Client: My target is a bacterial Smr/MutS family protein, or possibly one domain of it. Where does a nanobody sit on it?

Consultant: On a helical surface and neighbouring loops, including the N-terminal stretch. Every structure and outcome here is computed, with no experimental confirmation.

Client: The target sequence is: MVPEPIELEINGTLDLHMFHPKEVKSVVLEYIEAALEKDVFDLRIVHGKGVGNLRRTVHSVLKSHPAVVSFKLGGAGGGSWGATLVRISPPDSSRSD

My starting nanobody, numbered sequentially rather than by an antibody scheme, is: QVQLQESGGGLVQAGGSLRLSCAVSGIPAGTYYAYWYRQAPGKQRELVAIIDTDDDTDYADSAKGRFTISRDNTKNTVYLQMDNLKPEDTAVYYCNAYVKLIIYWGQGTQVTVSS

A model of the two together, with the target as the first chain:
């Protein structure tokens, strides 16, 4: 019996624990694009606590991404240890007339 | 419509080899991450190998040095070459693909390694 495809919901939370480290950059980039399309501008990216390379990869992608306004490690308000809170905005929509 | 069709499983003696194939349709060649997973009865599914869109690979410790993942973009087909097979390699092997926030699965192909 063929398992059904698993489609990620664009609800603002991206949990990376089910992805292999090799695909993390692509997943983060694609999630941001999908979130912008759905006007979801506040994201929580769950990557795990500690010295894992996953957090480092996530932050590297976020630092260079044109749609990322700001990001910081999550805290008590985030509900999950080892998450990064991200604010995004469409890059072209930041222009004023 | 996306389809992943595995083939090449079967019964093989310990120390033997098999080559699994995963024919992919509905996704352009070279645009997806491909995986082989396996699941033995009563056990959790485990990753065996992954190949990314740049053809870089990684392997589970249990497969390293014995198994090789590859793909042929002209046939849109992903392979798993399995050498020096052991009875503990007995499982259903699944082809998976990741593209654009969706994970697709094949039906699986049975590999049975006799001692």
């Amino acid at each position: 019996m063929v398992p059904e495809p698993i489609e990620l919901e664009i609800n603002g939370t991206l949990d990376l624990h089910m992805f292999h480290p090799k695909e993390v950059k692509s997943v983060v980039l694609e999630y941001i694009e999908a979130a912008l399309e759905k006007d979801v501008f506040d994201l929580r990216i769950v990557h795990g606590k500690g010295v894992g390379n996953l957090r480092r990869t996530v932050h590297s992608v976020l630092k260079s991404h044109p749609a990322v306004v700001s990001f910081k490690l999550g805290g008590a308000g985030g509900g999950s240890w080892g998450a990064t809170l991200v604010r995004i905005s469409p890059p072209d929509s930041s222009r004023s007339d | 419509q996306v389809q992943l069709q595995e083939s090449g499983g079967g019964l093989v003696q310990a120390g033997g080899s098999l080559r699994l194939s995963c024919a992919v349709s509905g996704i352009p060649a070279g645009t997806y991450y491909a995986y082989w997973y396996r699941q033995a009865p009563g056990k959790q599914r485990e990753l065996v190998a992954i190949i990314d869109t740049d053809d870089d690979t990684d392997y589970a410790d249990s497969a390293k040095g014995r198994f090789t993942i590859s793909r042929d973009n002209t046939k849109n087909t992903v392979y798993l070459q399995m050498d020096n097979l052991k009875p503990e390699d007995t499982a259903v092997y699944y082809c998976n693909a990741y593209v654009k926030l969706i994970i697709y699965w094949g039906q699986g192909t049975q590999v049975t390694v006799s001692s």

What is your verdict on the binder edits Tyr98 to His and Ile103 to Asn: help, hindrance or neither?

Consultant: A predicted hindrance against the reference, meaning the best design so far. In CDR3, Tyr98 rests against the target's Phe19, Val27 and Glu30, hydrogen-bonding to Glu30, while Ile103 pairs backbones with the target's Ile6. The variant has no reliable pose, so neither edit can be singled out.

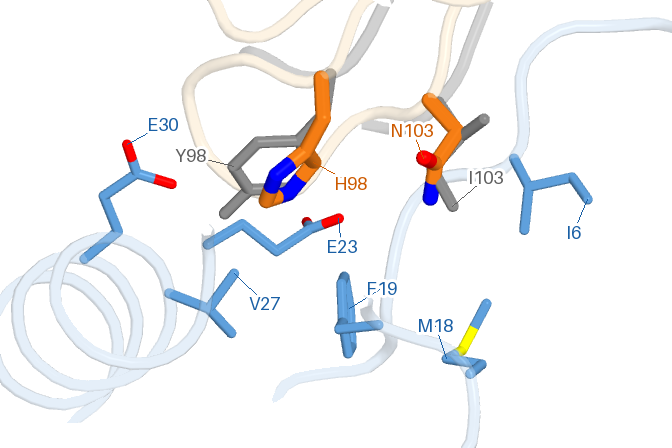
Tyr98 to His and Ile103 to Asn near the target's Ile6, Phe19 and Glu30, with old side chains gray, new ones orange and target residues blue. The close-ups each come from a single predicted structure, whose polar contacts are dashed; a bond that most other predictions lack is treated as absent in the text.

Client: How do Tyr33 to Arg and Leu101 to His affect the bound state?

Consultant: It is predicted to be greatly destabilised. Tyr33, in CDR1, covers the target's Lys22, Glu23 and Ser26. Leu101, in CDR3, touches the target's Leu8, Glu30 and Tyr31 and pairs backbones with Leu8. Polar replacements may spoil both patches, though no dependable pose emerges.

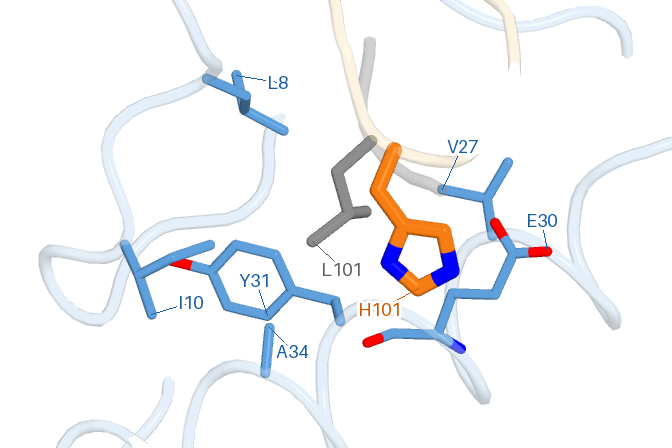
Leu101 to His near the target's Leu8, Glu30 and Tyr31.

Client: Do Tyr98 to Lys and Tyr104 to Phe weaken binding?

Consultant: Yes, in the prediction, and the pose becomes uncertain. Lysine lacks Tyr98's broad ring, while phenylalanine keeps the ring that CDR3's Tyr104 lays on the target's Pro5. I suspect position 98, without proof.

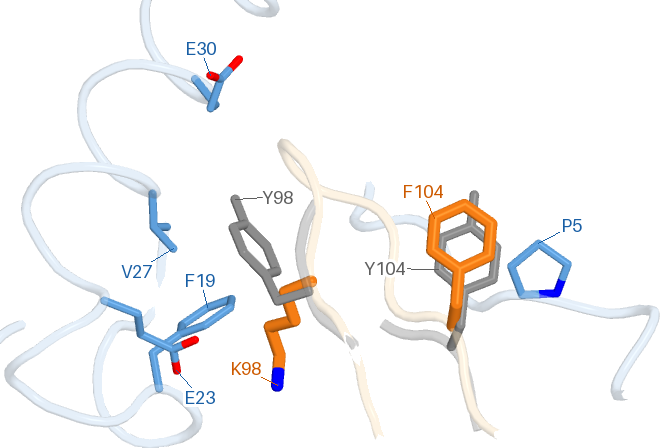
Tyr98 to Lys and Tyr104 to Phe near the target's Pro5, Phe19 and Glu30.

Client: True or false: the Tyr33 to Pro variant binds less tightly than the reference.

Consultant: True, as modelled, with no convincing placement. Proline offers neither the aromatic face nor the hydroxyl that bonds to the target's Ser26, and it may distort CDR1.

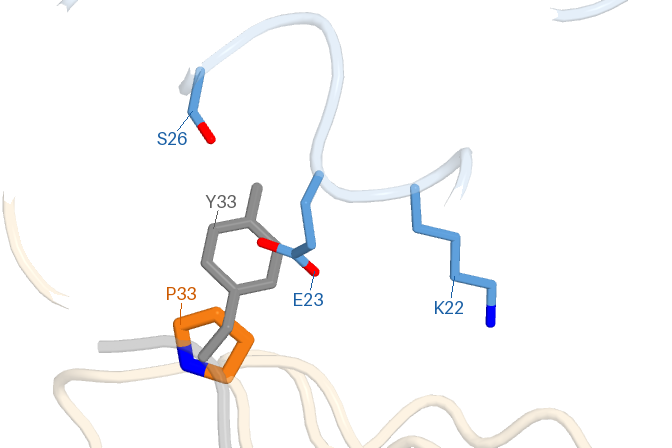
Tyr33 to Pro near the target's Lys22, Glu23 and Ser26.

Client: Do Asp52 to Ala and Tyr98 to Lys hurt binding?

Consultant: Yes, they are expected to. Asp52, in CDR2, forms a salt bridge with the target's Lys22, which alanine cannot make. Tyr98's ring goes too, and without a settled pose I cannot divide the blame.

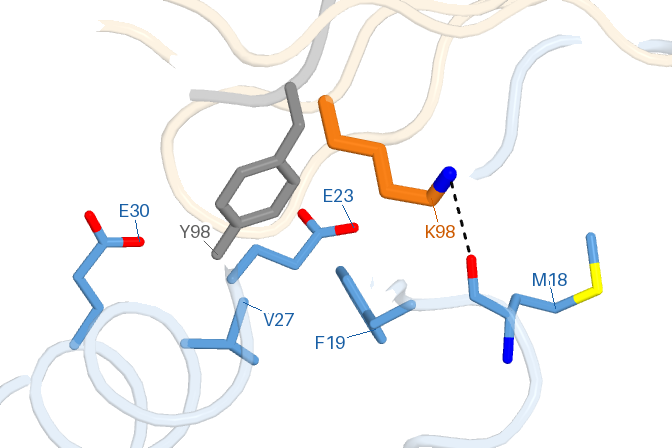
Tyr98 to Lys near the target's Phe19, Val27 and Glu30.

Client: Is Asp56 to Tyr a help, a hindrance or neither?

Consultant: A predicted hindrance, leaving the pose in doubt. Asp56, in CDR2, only grazes the target's Lys22, so contacts explain little. Its negative charge may favour that lysine from a distance.

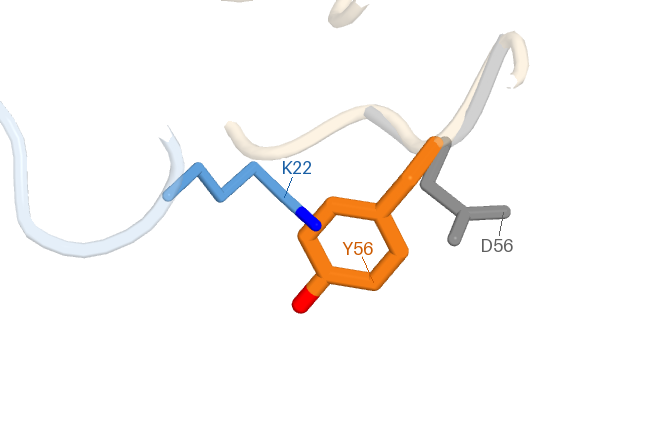
Asp56 to Tyr near the target's Lys22, with the variant laid onto the earlier design's pose.

Client: What does Tyr98 to Met do to the bound state?

Consultant: It destabilises the modelled complex, which has no trustworthy pose. Methionine is hydrophobic but lacks the flat ring and the hydrogen bond to the target's Glu30. This lone edit suggests greasiness is not enough here.

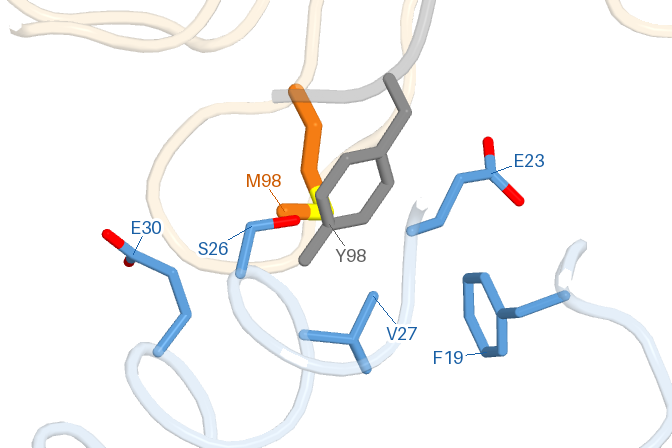
Tyr98 to Met near the target's Phe19, Val27 and Glu30.

Client: Do Asp56 to Arg and Tyr98 to Phe weaken binding?

Consultant: Yes, predicted binding falls and the placement is unclear. Phenylalanine cannot hydrogen-bond to the target's Glu30, and arginine may repel the target's Lys22. Either could be responsible.

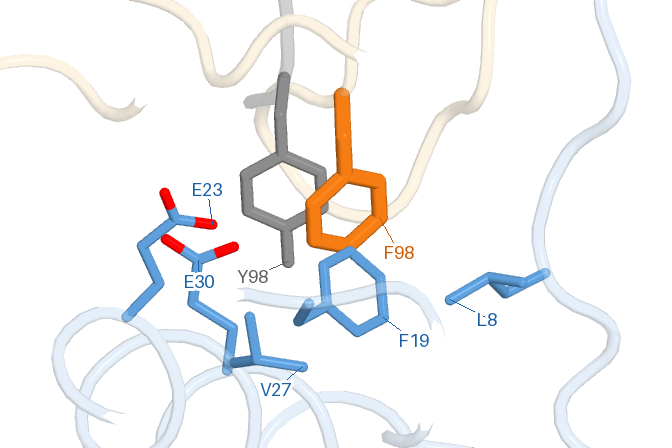
Tyr98 to Phe near the target's Phe19, Val27 and Glu30.

Client: True or false: Ile103 to Arg with Tyr104 to Pro binds less tightly than the reference.

Consultant: True, by prediction, with no firm pose. Proline restricts the backbone and might disturb the neighbouring hydrogen bonding between Ile103 and the target's Ile6. Arginine also replaces a hydrophobic side chain with a charge.

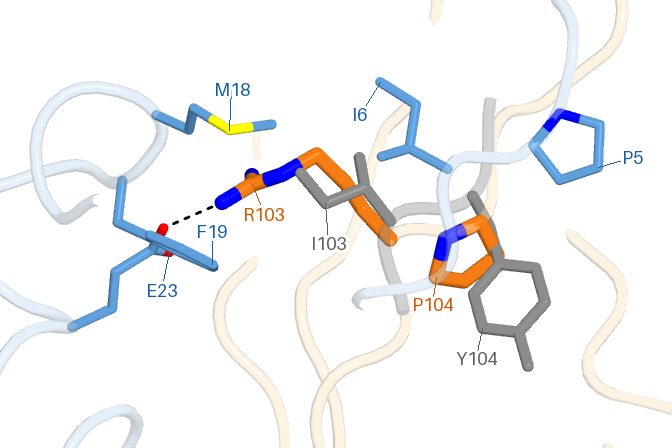
Ile103 to Arg and Tyr104 to Pro near the target's Pro5, Ile6 and Phe19.

Client: Do Tyr35 to Glu and Tyr104 to Val hurt binding?

Consultant: No, they are predicted to help, and this variant becomes the reference. CDR1's Tyr35 gives up packing and a hydrogen bond with the target's Glu23, and Glu35 puts a like charge beside it. Val104 still meets the target's Pro5, and the binder's Ile50 gains contact with Glu23. That packing may compensate, but the contacts hardly explain the improvement.

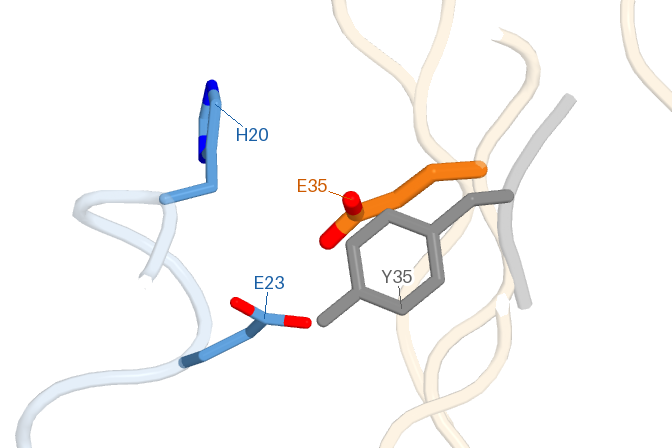
Tyr35 to Glu near the target's His20 and Glu23.

Client: Your verdict on Tyr33 to Phe with Thr57 to Pro?

Consultant: A predicted help, and both carry forward. Phe33 loses tyrosine's hydrogen bonds to the target's Ser26 and Lys22 backbone but still covers Lys22, Glu23 and Ser26, so the hydroxyl seems dispensable. Position 57, in CDR2, only brushes Lys22 before and after. Proline might stiffen that loop, but neither edit is isolated.

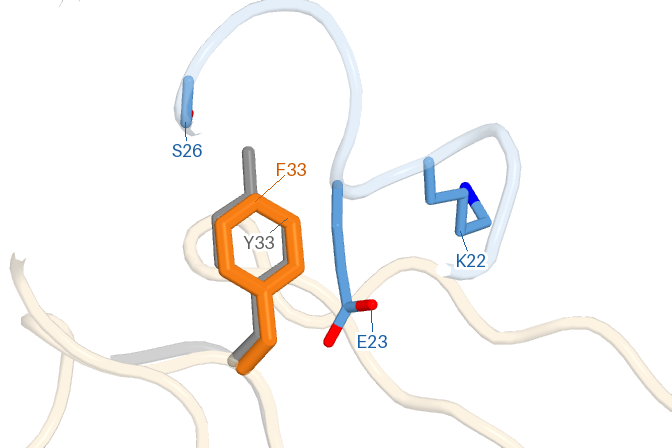
Tyr33 to Phe near the target's Lys22, Glu23 and Ser26.

Client: How do Asp58 to Glu and Tyr98 to His affect the bound state?

Consultant: It is strongly destabilised in the prediction, with no credible pose. CDR2's Asp58 fits against the target's His20 and Lys22, where glutamate may be too long. Histidine may fall short of tyrosine's reach to the target's Glu30.

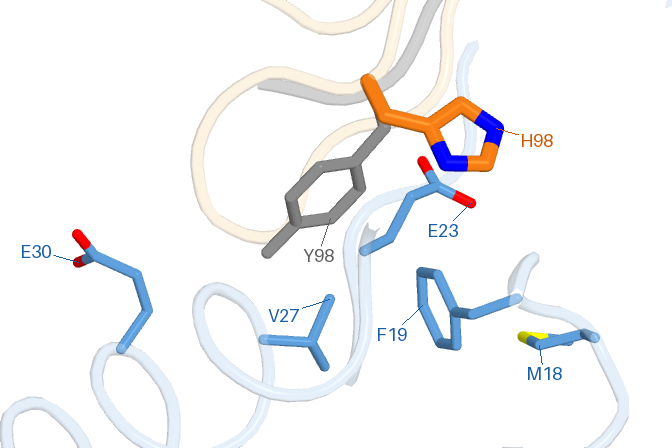
Tyr98 to His near the target's Phe19, Val27 and Glu30.

Client: Do Phe33 to Val and Lys100 to Glu weaken binding?

Consultant: Yes, predicted binding drops sharply and the pose is unresolved. Valine offers less surface than Phe33. CDR3's Lys100 only skims the target's Glu30, but glutamate there could repel it.

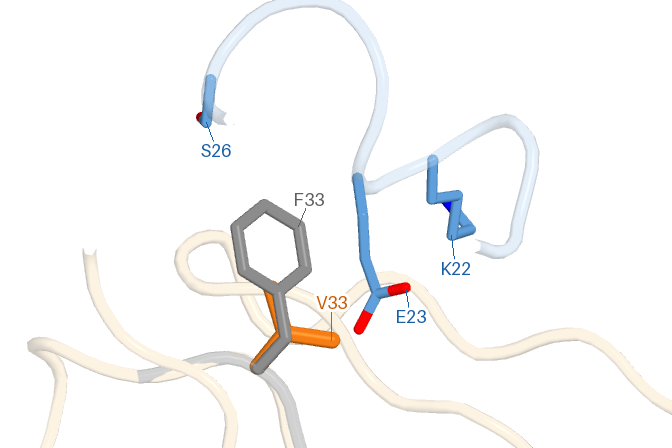
Phe33 to Val near the target's Lys22, Glu23 and Ser26, with the variant laid onto the earlier design's pose.

Client: True or false: the Phe33 to Asn variant binds less tightly than the reference.

Consultant: True, far less tightly by prediction, and without a reliable placement. A small polar amide apparently cannot replace the ring across the target's Lys22, Glu23 and Ser26.

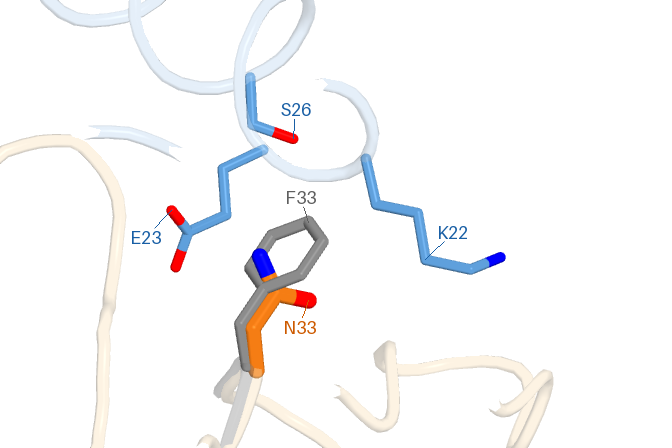
Phe33 to Asn near the target's Lys22, Glu23 and Ser26, with the variant laid onto the earlier design's pose.

Client: Do Asp58 to Glu and Leu101 to Ser hurt binding?

Consultant: Yes, badly, as computed, and the nanobody sits differently. Glu58 leaves the target's His20 and Lys22 for Lys72 and Leu73, hydrogen-bonding to the latter's backbone. Ser101 holds no stable contact. Losing leucine's packing may release CDR3, though the edits are confounded.

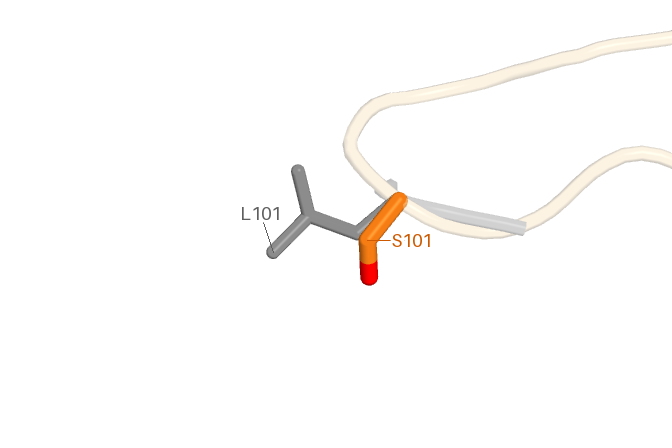
Leu101 to Ser, with the old binder laid onto the new pose and no target residue close enough to draw.

Client: Help, hindrance or neither: Phe33 to His with Ile102 to Lys?

Consultant: A large predicted hindrance, with no clear pose. Histidine is a smaller, more polar ring than Phe33. CDR3's Ile102 lies against the target's Glu7, where lysine might attract, but any such benefit does not rescue the pair.

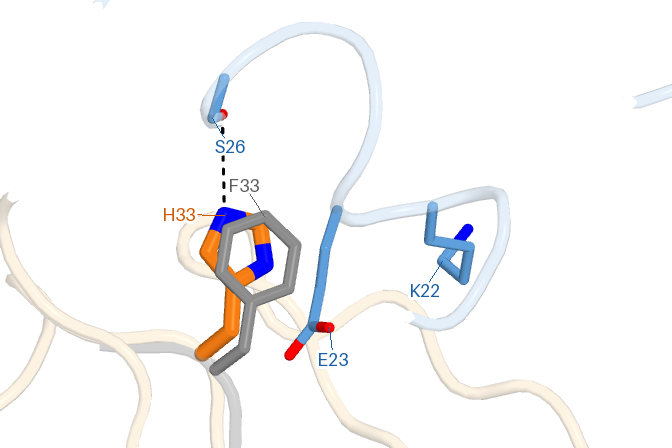
Phe33 to His near the target's Lys22, Glu23 and Ser26.

Client: How would you characterise the effect of Glu35 to Lys on the bound state?

Consultant: It is predicted to be stabilised, and this variant becomes the reference. Where Glu35 faces the target's Glu23 with a like charge, Lys35 packs against it and forms a salt bridge. Turning repulsion into attraction is the likely reason.

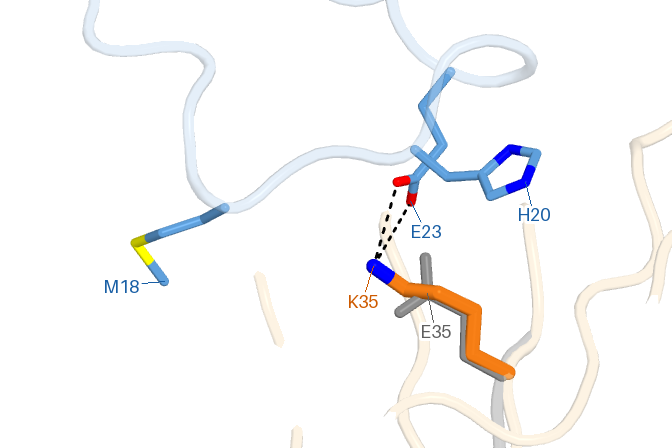
Glu35 to Lys near the target's Met18, His20 and Glu23.

Client: Do Phe33 to Ser and Tyr98 to Arg weaken binding?

Consultant: Yes, greatly, in the prediction. Ser33 scarcely reaches the target's Glu23. Arg98 keeps the target's Phe19 and Val27 but trades Glu30 for a salt bridge with Glu23 and a hydrogen bond to Ser26. The binder's Asp56 gains a salt bridge to Lys22 and its Lys100 meets Glu30, while its Lys35 loses packing on Glu23. The new polar contacts apparently cannot repay two lost rings.

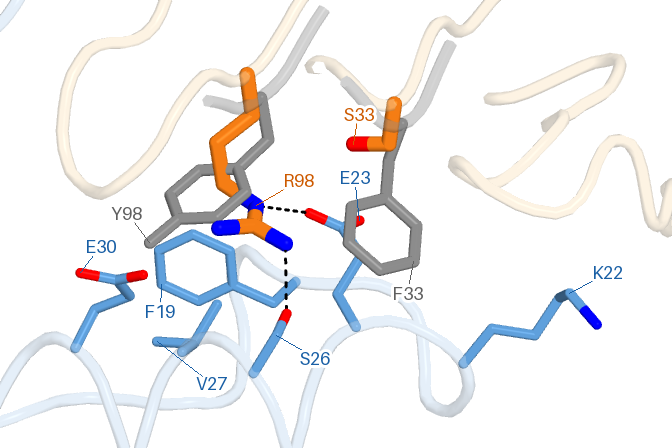
Tyr98 to Arg and Phe33 to Ser near the target's Phe19, Glu23, Ser26 and Glu30.

Client: True or false: the Val104 to Tyr variant binds less tightly than the reference.

Consultant: False; predicted binding is roughly equal, so valine stays. Tyrosine rests on the target's Pro5, which valine now only grazes, but that contact seems to add little.

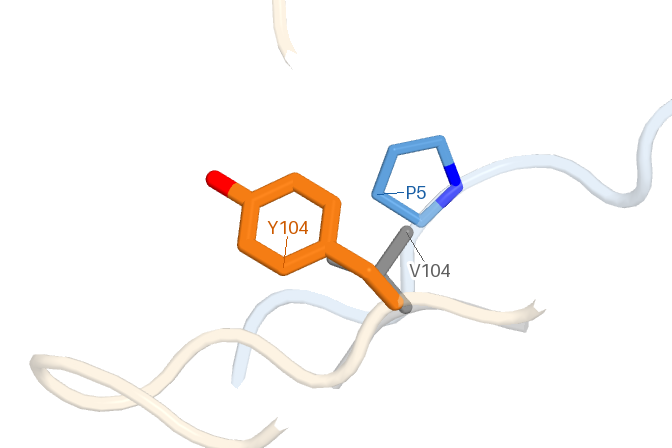
Val104 to Tyr near the target's Pro5.

Client: Which design is best overall?

Consultant: The one carrying Tyr33 to Phe, Tyr35 to Lys, Thr57 to Pro and Tyr104 to Val. Its predicted binding is far better than the start's, with a confidently modelled interface.

Its sequence is: QVQLQESGGGLVQAGGSLRLSCAVSGIPAGTYFAKWYRQAPGKQRELVAIIDTDDDPDYADSAKGRFTISRDNTKNTVYLQMDNLKPEDTAVYYCNAYVKLIIVWGQGTQVTVSS

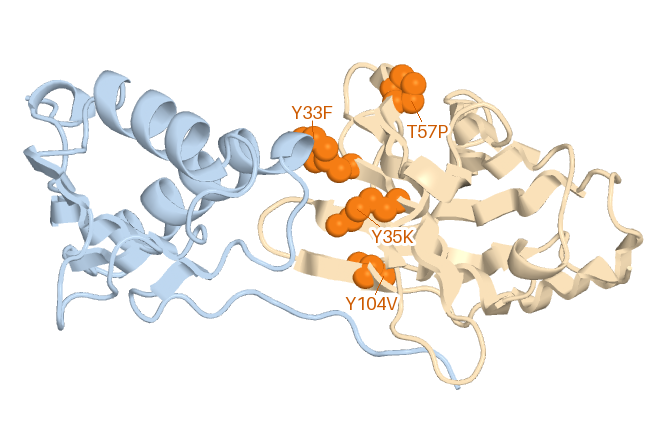
The whole final complex, with the target pale blue, the binder pale orange and side chains that differ from the start as orange spheres.

Client: What does this target want from a binder?

Consultant: The predictions favour two aromatic anchors: phenylalanine or tyrosine at binder position 33, over the target's Lys22, Glu23 and Ser26, and tyrosine at 98, against its Phe19, Val27 and Glu30. They favour lysine at 35 facing the target's Glu23, and keeping Asp52, Asp56 and Asp58 around its Lys22 and His20.

Hydrophobic Leu101 and Ile103 pair backbones with the target's Leu8 and Ile6 and look worth keeping, although neither is edited alone. The binder's Leu47 and Ile50 cover the target's His20, and its framework Trp105 and Gln107 meet the N-terminus. Position 104 accepts valine or tyrosine.

Avoid small or strongly polar residues at 33, replacing Tyr98, putting tyrosine at 56, and trading aromatic packing for extra salt bridges.